# Side-chain changes in a minibinder designed against a bacterial GFA family protein

Target, a bacterial GFA family protein: MLKGSCQCGIVRFDVTDVPTAPTACHCVQCRKQSGHYFASANVPKASVSITGVEHLTWYQSSEKVKRGFCSKCGSWLFWEPVFHDWTSIALGSIEGETGLKLERHIFVAEKGDYYELSDGLPQNEH

Starting minibinder: GFGIHDDRVADDLFDDEEDYEAAFDAFAAANGLDPNDPDTDYAFQEAMFEEYERRRRARERRQ

Folding the sequences together gives this model.
């Protein structure tokens, strides 16, 4: 079981399933939301238990996607499309060792110019 | 799947969960794959990324 939280700790979550498909998205939306790229992995919604949910705010970032963040500290925790029974959790919000490694970079055509990718992982332009 | 970590991919490919499930089942059947095999899910994720790329390129040509 993995545990995570926002920076201030008011929103916390437990995940009973092993997260899958750890991916870094370098698109402009993710850059603006995170201040960098968004590294996330997928878990079934049913495997996630959240406390402090009254401080979890959902931003509808597009027609079919909402992004969950802490209203108190701003930490971005979840990326969630309406058509999935899965949600994506921010890897950086997981406490302790995650047991995960990024598998892929996507939308690298929109990557910020202030860093390079040298980890040898697959890169998709879009 | 790895291909659905971006709003544009999610918005472009599926209207809702029913649409997603129908596409997955059709993909599995068309390719003779077991829908319960994790390898089938990974193959479907790759197919979704390729479909998004086709639609994006088509939109660019119309501009």
């Amino acid at each position: 079981m993995l545990k995570g939280s926002c920076q201030c700790g008011i929103v916390r979550f437990d995940v009973t399933d092993v997260p899958t498909a750890p991916t870094a998205c370098h698109c402009v939306q993710c850059r603006k939301q995170s201040g960098h790229y968004f590294a996330s992995a997928n878990v079934p919604k049913a495997s996630v238990s959240i406390t402090g949910v009254e401080h979890l705010t959902w931003y509808q970032s597009s027609e079919k996607v909402k992004r969950g963040f802490c209203s108190k500290c701003g930490s971005w925790l979840f990326w969630e499309p309406v058509f999935h029974d899965w949600t994506s959790i921010a890897l950086g919000s997981i406490e302790g060792e995650t047991g995960l490694k990024l598998e892929r970079h996507i939308f690298v055509a929109e990557k910020g110019d202030y860093y390079e990718l040298s980890d040898g992982l697959p890169q998709n332009e879009h | 799947g790895f291909g659905i970590h971006d709003d544009r991919v999610a918005d472009d490919l599926f209207d809702d969960e029913e649409d997603y499930e129908a596409a997955f089942d059709a993909f599995a059947a068309a390719n003779g794959l077991d829908p319960n095999d994790p390898d089938t899910d990974y193959a479907f994720q790759e197919a979704m990324f390729e479909e998004y790329e086709r639609r994006r390129r088509a939109r660019e040509r119309r501009q």

Every structure and every effect on binding described here came from computation, not from experiment.

## Gly1Ser + Arg8Trp + Ala10Arg + Phe49Met

The design carrying Gly1Ser + Arg8Trp + Ala10Arg + Phe49Met ranked lower than the starting binder, which remained the working design. No reliable complex was predicted. Binder Arg8 had formed a salt bridge with target Glu110, Ala10 had rested against target Trp79 and Phe83, and Phe49 against target Asn124 and His126. Tryptophan cannot form that salt bridge, and arginine puts a long, charged chain beside aromatic rings, but no single change could be blamed.

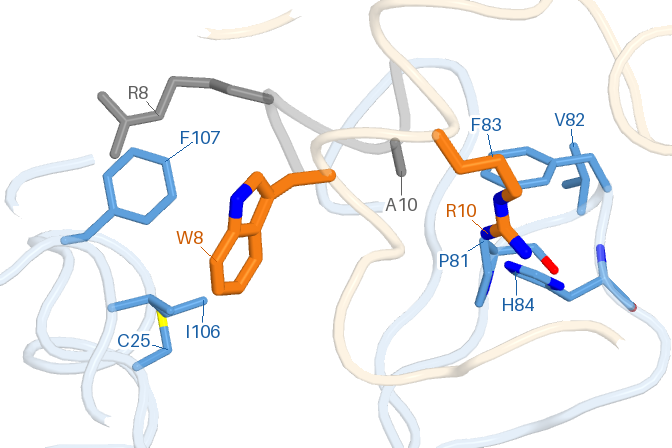
Arg8Trp and Ala10Arg overlaid on the earlier pose near target Phe83, Ile106 and Phe107, with old side chains gray, new ones orange and target residues blue. Here and below, any dashes link polar atoms that lie close in one sampled model; the text counts only contacts that most of the models share.

## Arg56Lys

Arg56Lys was strongly favored by the calculation and became the working design. In the binder's third helix, Arg56 had packed against and hydrogen-bonded to target His126, whereas lysine made no lasting contact. The pose shifted: binder Phe2 left target Arg104 for Ala21 and a backbone hydrogen bond with Asn42, and binder His5 left target Thr23 and Ser40 for Trp86. The gain may have come from this repositioning, since the lysine's own contacts did not explain it.

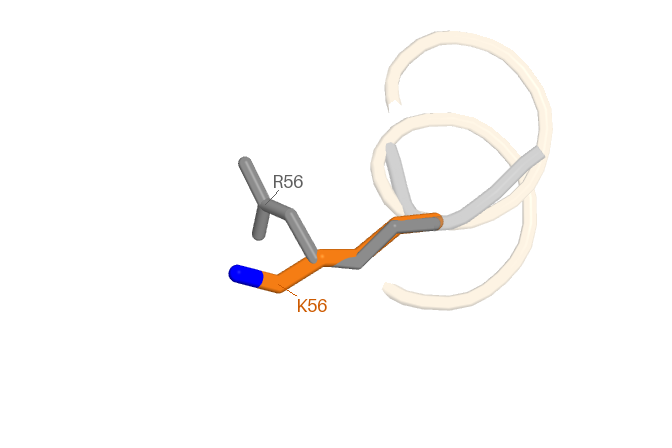
Arg56Lys, with the old binder overlaid on the new pose and no target residue near enough to draw.

## Gly1Met + Tyr42Ile + Gln45Glu + Glu46Gln

With Gly1Met + Tyr42Ile + Gln45Glu + Glu46Gln, the design ranked far lower and was discarded. Its placement on the target was uncertain. The latter three changes fell in the third helix, where binder Tyr42 had packed against target Thr23, Arg104 and Ile106 and hydrogen-bonded to Glu103, while binder Gln45 and Glu46 had bonded to target His126. Losing the tyrosine's ring and hydroxyl, or moving the negative charge, could each have contributed.

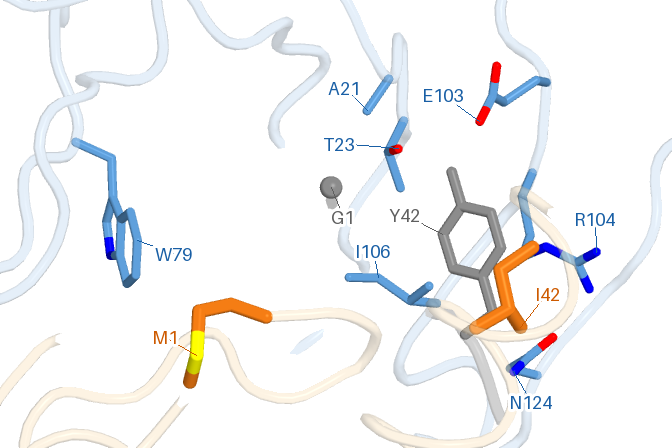
Tyr42Ile and Gly1Met overlaid on the earlier pose near target Ala21, Thr23, Glu103, Arg104 and Ile106.

## Phe2Met + Asp7Glu + Asp11Asn + Phe49Lys

Phe2Met + Asp7Glu + Asp11Asn + Phe49Lys underperformed badly in silico and was not kept. The prediction gave no dependable binding mode. In the first helix, binder Asp7 had hydrogen-bonded to target Ser61, Ser62 and Trp79 and paired with Arg67, and binder Asp11 had bonded to target Ser62 and the backbone of Glu63 and Lys64. Such networks depend on geometry, so even conservative changes may disturb them, although the loss of both phenylalanines was another possible cause.

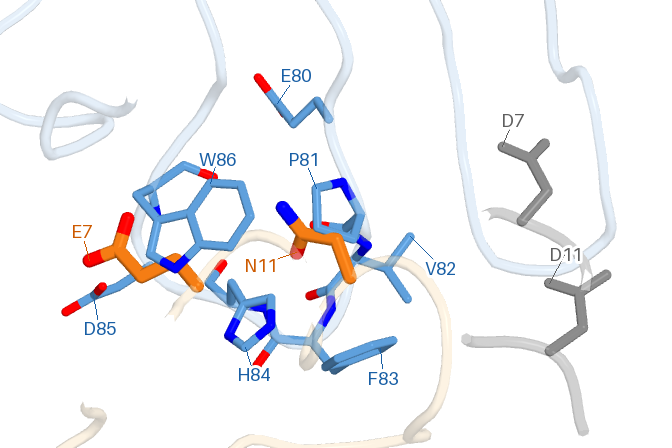
Asp7Glu and Asp11Asn overlaid on the earlier pose, with target residues Glu80 through Trp86.

## Phe2Met + Asp11Leu + Glu17Tyr + Tyr42Met

The calculation strongly disfavored Phe2Met + Asp11Leu + Glu17Tyr + Tyr42Met, leaving the working design unchanged. The complex could not be modelled with confidence. Leucine lacks the polar group with which binder Asp11 had engaged target Ser62, and methionine lacks the hydroxyl that Tyr42 could offer target Glu103. Binder Phe2 had also touched target Ala21 and Thr23, and Glu17 target Phe83 and His84, so the cause remained unresolved.

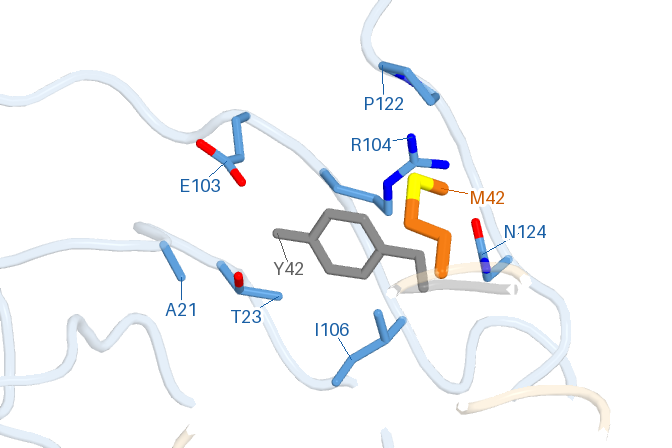
Tyr42Met overlaid on the earlier pose beside target Thr23, Glu103, Arg104 and Ile106.

## Glu46Val

Glu46Val alone ranked much lower and was set aside. It yielded no trustworthy pose. Binder Glu46 had lain against target His126, the last residue of the chain, with hydrogen bonds that included one to its backbone. Valine is short, nonpolar and less suited to a helix, and probably could not hold the target's terminus in the same way.

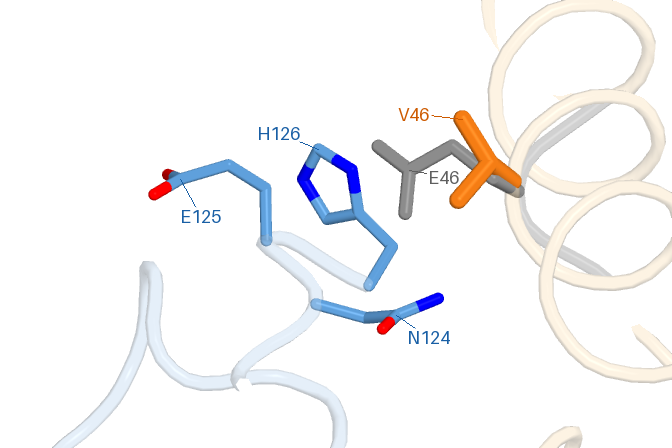
Glu46Val overlaid on the earlier pose next to target Asn124, Glu125 and His126.

## Phe2Leu

Phe2Leu outperformed the working design in silico and replaced it. In the binder's N-terminal loop, leucine kept the packing on target Thr23 and the backbone hydrogen bond to target Asn42, but not the contact with Ala21. Binder Gly1 gained its own backbone bond to target Asn42. A smaller hydrophobic side chain may have let the loop settle more easily.

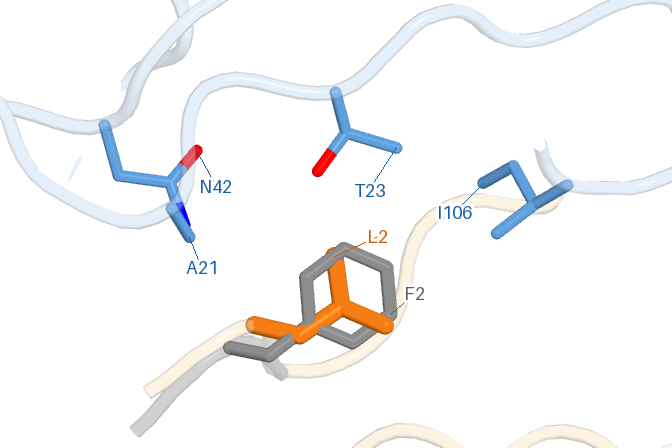
Phe2Leu beside target Ala21, Thr23, Asn42 and Ile106.

## Asp7Gln + Ala10Leu + Glu17Tyr + Asp19Glu

The combination Asp7Gln + Ala10Leu + Glu17Tyr + Asp19Glu ranked higher and was carried forward. Binder Gln7 gave up the aspartate's salt bridge but hydrogen-bonded to target Ser61 and Arg67, still packing on Ser62 and Val65. Binder Leu10 stayed against target Phe83 and added a backbone bond to target Lys64. Binder Tyr17 packed on target Phe83 and His84, sacrificing the glutamate's hydrogen bonds but removing a negative charge near target Asp85. Binder position 19 stayed out of contact.

Elsewhere, binder Tyr20 gained contact with target Phe83, while the binder's first two residues lost their hold on target Thr23 and Asn42. Fuller nonpolar cover of target Phe83 was a plausible source of the gain, though no change was isolated.

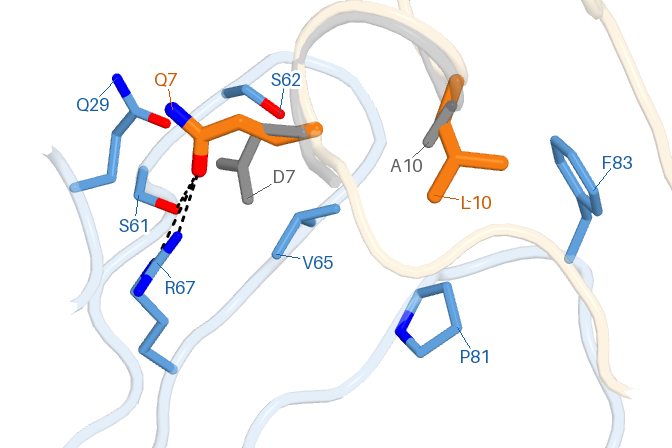
Asp7Gln and Ala10Leu with target Ser61, Ser62, Val65, Arg67 and Phe83.

## Gln7Leu

Gln7Leu was heavily disfavored by the calculation and was not retained. No convincing complex emerged. Leucine has roughly the bulk of glutamine, but its side chain cannot make the hydrogen bonds that binder Gln7 had formed with target Ser61 and Arg67. Nonpolar packing alone was evidently insufficient at this polar site.

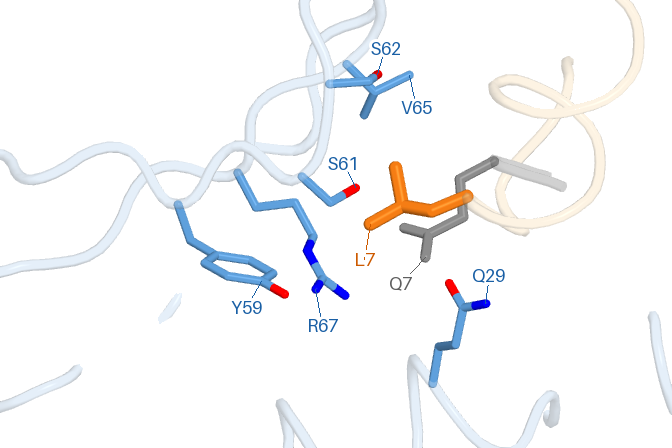
Gln7Leu among target Gln29, Ser61, Ser62, Val65 and Arg67.

## His5Phe + Asp6Asn + Asp11Asn + Tyr42Val

The design with His5Phe + Asp6Asn + Asp11Asn + Tyr42Val ranked far below the working design and was dropped. Its pose was unreliable. Binder His5 had hydrogen-bonded to target Asn42 and packed on Trp86, Asp6 had touched target Phe107, and Tyr42 had lain on target Arg104 and Ile106. Asparagine at binder position 11 should have eased repulsion from target Glu63, yet any such benefit did not rescue the combination.

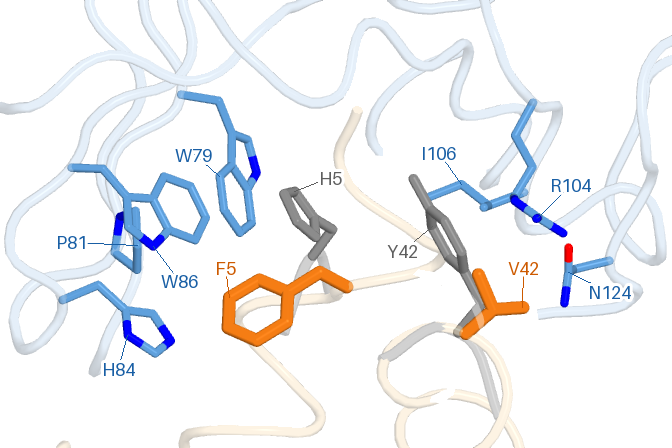
His5Phe and Tyr42Val overlaid on the earlier pose near target Trp79, Trp86, Arg104 and Ile106.

## Asp6Thr

Asp6Thr underperformed by a wide margin in silico, so aspartate stayed. Binder Asp6 had packed on target Phe107, whereas threonine only grazed target Trp79. New hydrogen bonds from binder Leu2 to target Asn42 and from binder Tyr42 to target Glu103 did not compensate. Aspartate often stabilizes the start of a helix, and here it directly preceded the first one, so its role may have been partly structural.

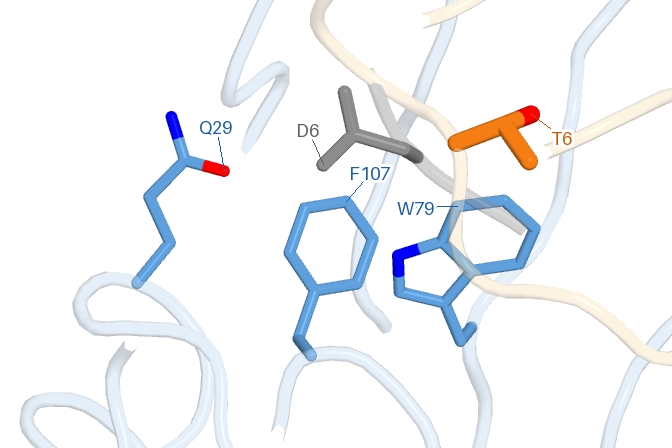
Asp6Thr near target Gln29, Trp79 and Phe107.

## Leu13Val

The calculation favored Leu13Val, which became the working design. Neither side chain, at the end of the binder's first helix, made persistent contact with the target. Nearby binder Leu10, however, gained packing against target Lys64. The benefit was presumably indirect, perhaps through a small adjustment of the helix.

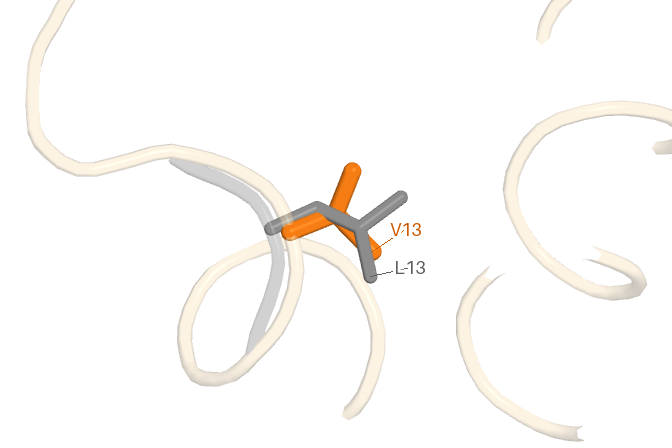
Leu13Val, with no target residue close enough to be shown.

## Phe49Thr

Phe49Thr ranked much lower and was rejected. Binder Phe49 had spanned target Phe107 and His126, but threonine reached only His126. Binder His5 also rearranged, losing its bond to target Asn42 and packing on target Trp79 and Ile106. The small polar side chain was probably unable to fill the space between the target's two rings.

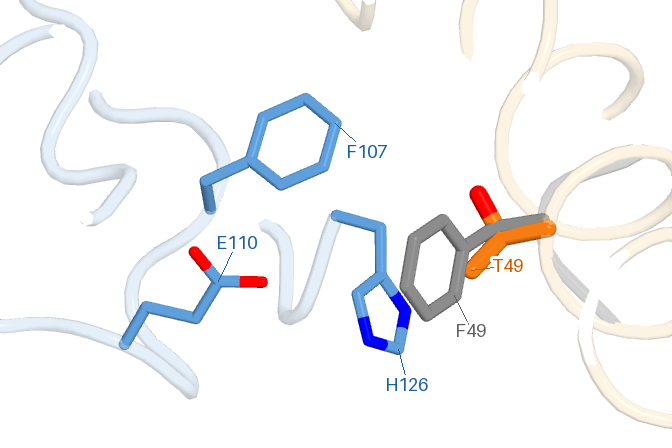
Phe49Thr with target Phe107, Glu110 and His126.

## Ile4Tyr + Gln7Ile + Phe14Met + Gln45Leu

Ile4Tyr + Gln7Ile + Phe14Met + Gln45Leu was strongly disfavored by the calculation and went no further. The binder could not be placed reliably. Binder Ile4 had made a backbone bond to target His84, Phe14 had packed on target Phe83, and Gln45 had bonded to the backbone of target His126. Like leucine before it, isoleucine at binder position 7 offered no polar partner for target Ser61 and Arg67, which may have accounted for part of the decline.

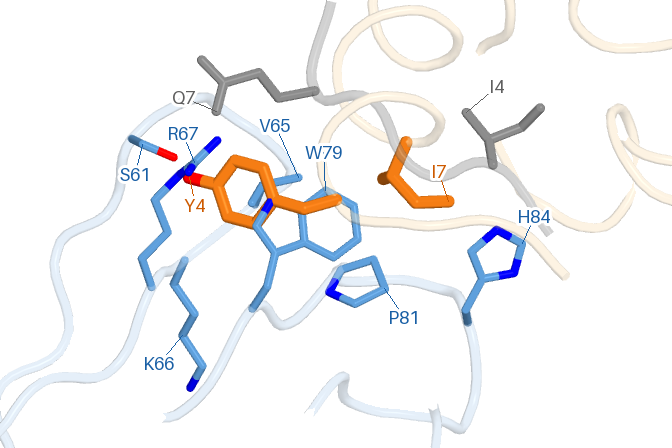
Gln7Ile and Ile4Tyr overlaid on the earlier pose near target Ser61, Val65, Arg67, Trp79 and His84.

## Gln7Asn

With Gln7Asn, the design ranked far lower, and glutamine was retained. Asparagine still packed on target Ser62 and Val65, but hydrogen-bonded to target Gln29 instead of Ser61 and Arg67, and the binder's N-terminal loop rearranged. Length alone could not explain this, because the equally short aspartate had reached both partners. Aspartate's charge and glutamine's reach may have been alternative ways of engaging target Arg67, and asparagine had neither.

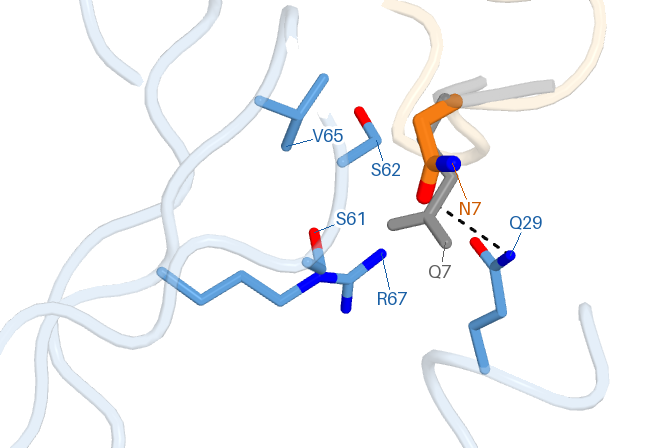
Gln7Asn beside target Gln29, Ser61, Ser62, Val65 and Arg67.

## Phe49Leu

Phe49Leu greatly underperformed the working design in silico and was discarded. No well-defined complex was obtained. Leucine preserved the hydrophobic character of binder Phe49 but not the flat ring that had lain against target Phe107 and His126. Together with the threonine result, this suggested a need for aromatic size and shape.

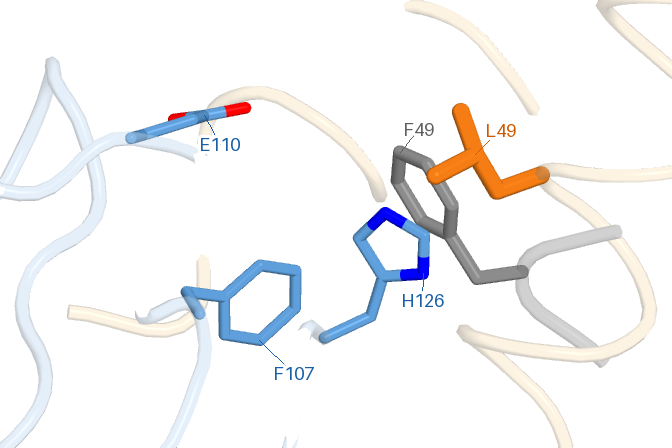
Phe49Leu near target Phe107, Glu110 and His126.

## His5Arg + Gln7Asp + Glu19Asp + Phe49Tyr

His5Arg + Gln7Asp + Glu19Asp + Phe49Tyr ranked lower, and the working design stood. Binder Arg5 traded target Asn42 and Trp86 for hydrogen bonds to target Ala21, Thr23 and Ser40 and packing on Ile106. Binder Asp7 restored the salt bridge with target Arg67, Tyr49 kept contact with target Phe107 and His126, and position 19 remained off the interface. Although binder Ile4 lost its backbone bond to target His84, these plentiful contacts did not clearly explain the decline.

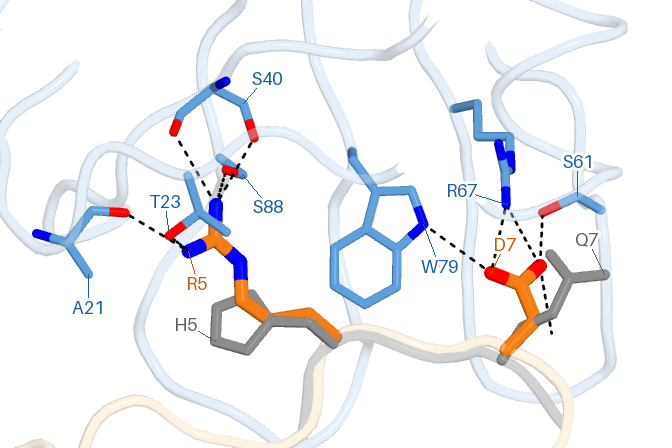
Gln7Asp and His5Arg with target Ala21, Thr23, Ser40, Ser61, Arg67 and Trp79.

## Glu46Phe

The calculation disfavored Glu46Phe, and it was not adopted. Phenylalanine still packed on target His126, but the glutamate's hydrogen bonds disappeared, as did that from binder Gln45 to the same residue's backbone. The ring's packing may explain why the penalty was milder than with valine, while both results pointed to the value of polar contacts here.

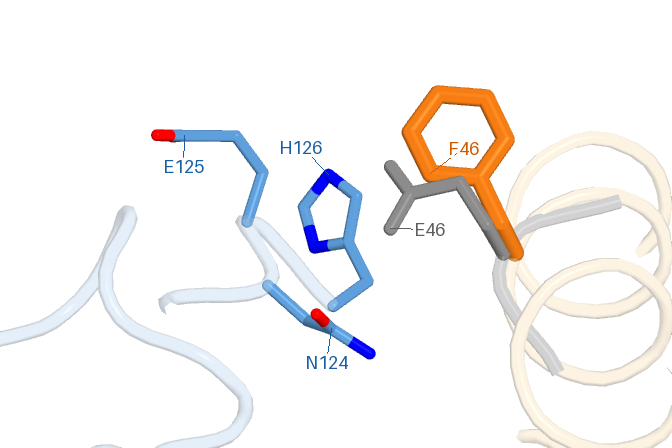
Glu46Phe next to target Asn124, Glu125 and His126.

## Gly3Leu + Arg8Gln + Phe14Tyr + Asp15Val

The design bearing Gly3Leu + Arg8Gln + Phe14Tyr + Asp15Val ranked far lower and was not kept. Its binding mode was left uncertain. Binder Gly3 had only brushed target His84 and Trp86, and Asp15 target Lys64 and Phe83, while binder Phe14 had packed on target Phe83. Leucine may have crowded or stiffened the N-terminal loop, and glutamine could not reproduce the salt bridge from binder Arg8 to target Glu110, but these effects were not separated.

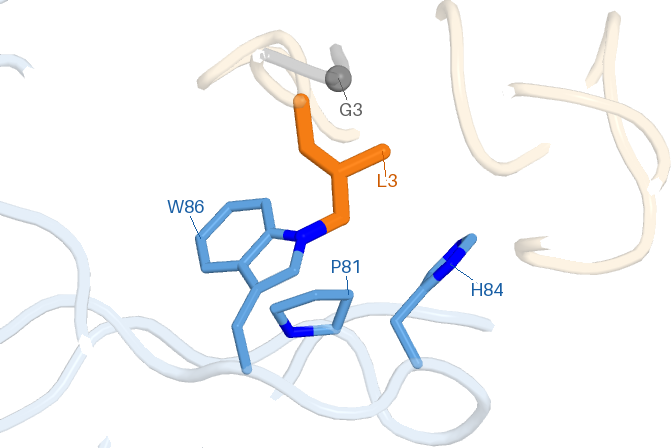
Gly3Leu overlaid on the earlier pose near target Pro81, His84 and Trp86.

## The final design and what the target favors

The best design carried Phe2Leu + Asp7Gln + Ala10Leu + Leu13Val + Glu17Tyr + Asp19Glu + Arg56Lys. It ranked far higher than the starting binder, and its interface was predicted with confidence.

Final sequence: GLGIHDQRVLDDVFDDYEEYEAAFDAFAAANGLDPNDPDTDYAFQEAMFEEYERRKRARERRQ

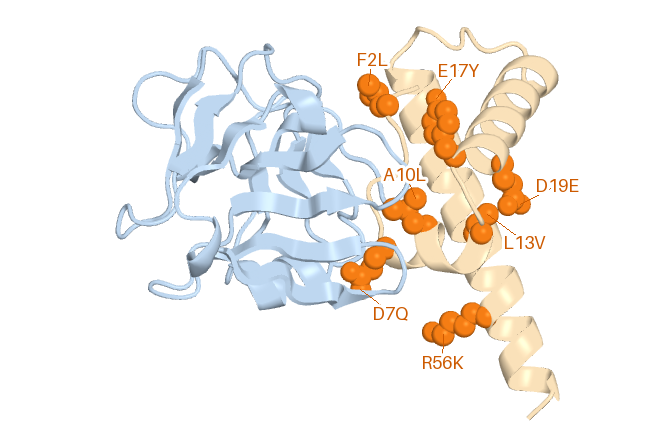
The final complex, with the target pale blue, the binder pale orange and side chains that differ from the start as orange spheres.

The predictions favored a polar side chain at binder position 7 that could engage both Ser61 and Arg67 of the target. Glutamine and aspartate did so, whereas asparagine and leucine were costly. Nearby, binder Asp11 bonded to the target segment from Ser62 to Lys64, and binder Leu10, Phe14, Tyr17 and Tyr20 gave target Phe83 a nonpolar, largely aromatic cover.

At the target's C-terminus, the predictions favored an aromatic ring at binder position 49, against target Phe107 and His126, and a hydrogen-bonding glutamate at position 46, accompanied by Gln45. Aspartate was preferred to threonine at binder position 6. Binder His5 on target Asn42 and Trp86, Arg8 on target Glu110, and Tyr42 on target Arg104 and Ile106 also carried the interface, but like Asp11 they were changed only in combination, so their requirements were less certain.

At the margins, the calculation preferred the smaller Leu2, Val13 and Lys56 in the binder, the last two without direct contact. The changes it argued most clearly for avoiding were nonpolar replacements at binder positions 7 and 46, and loss of the ring at position 49.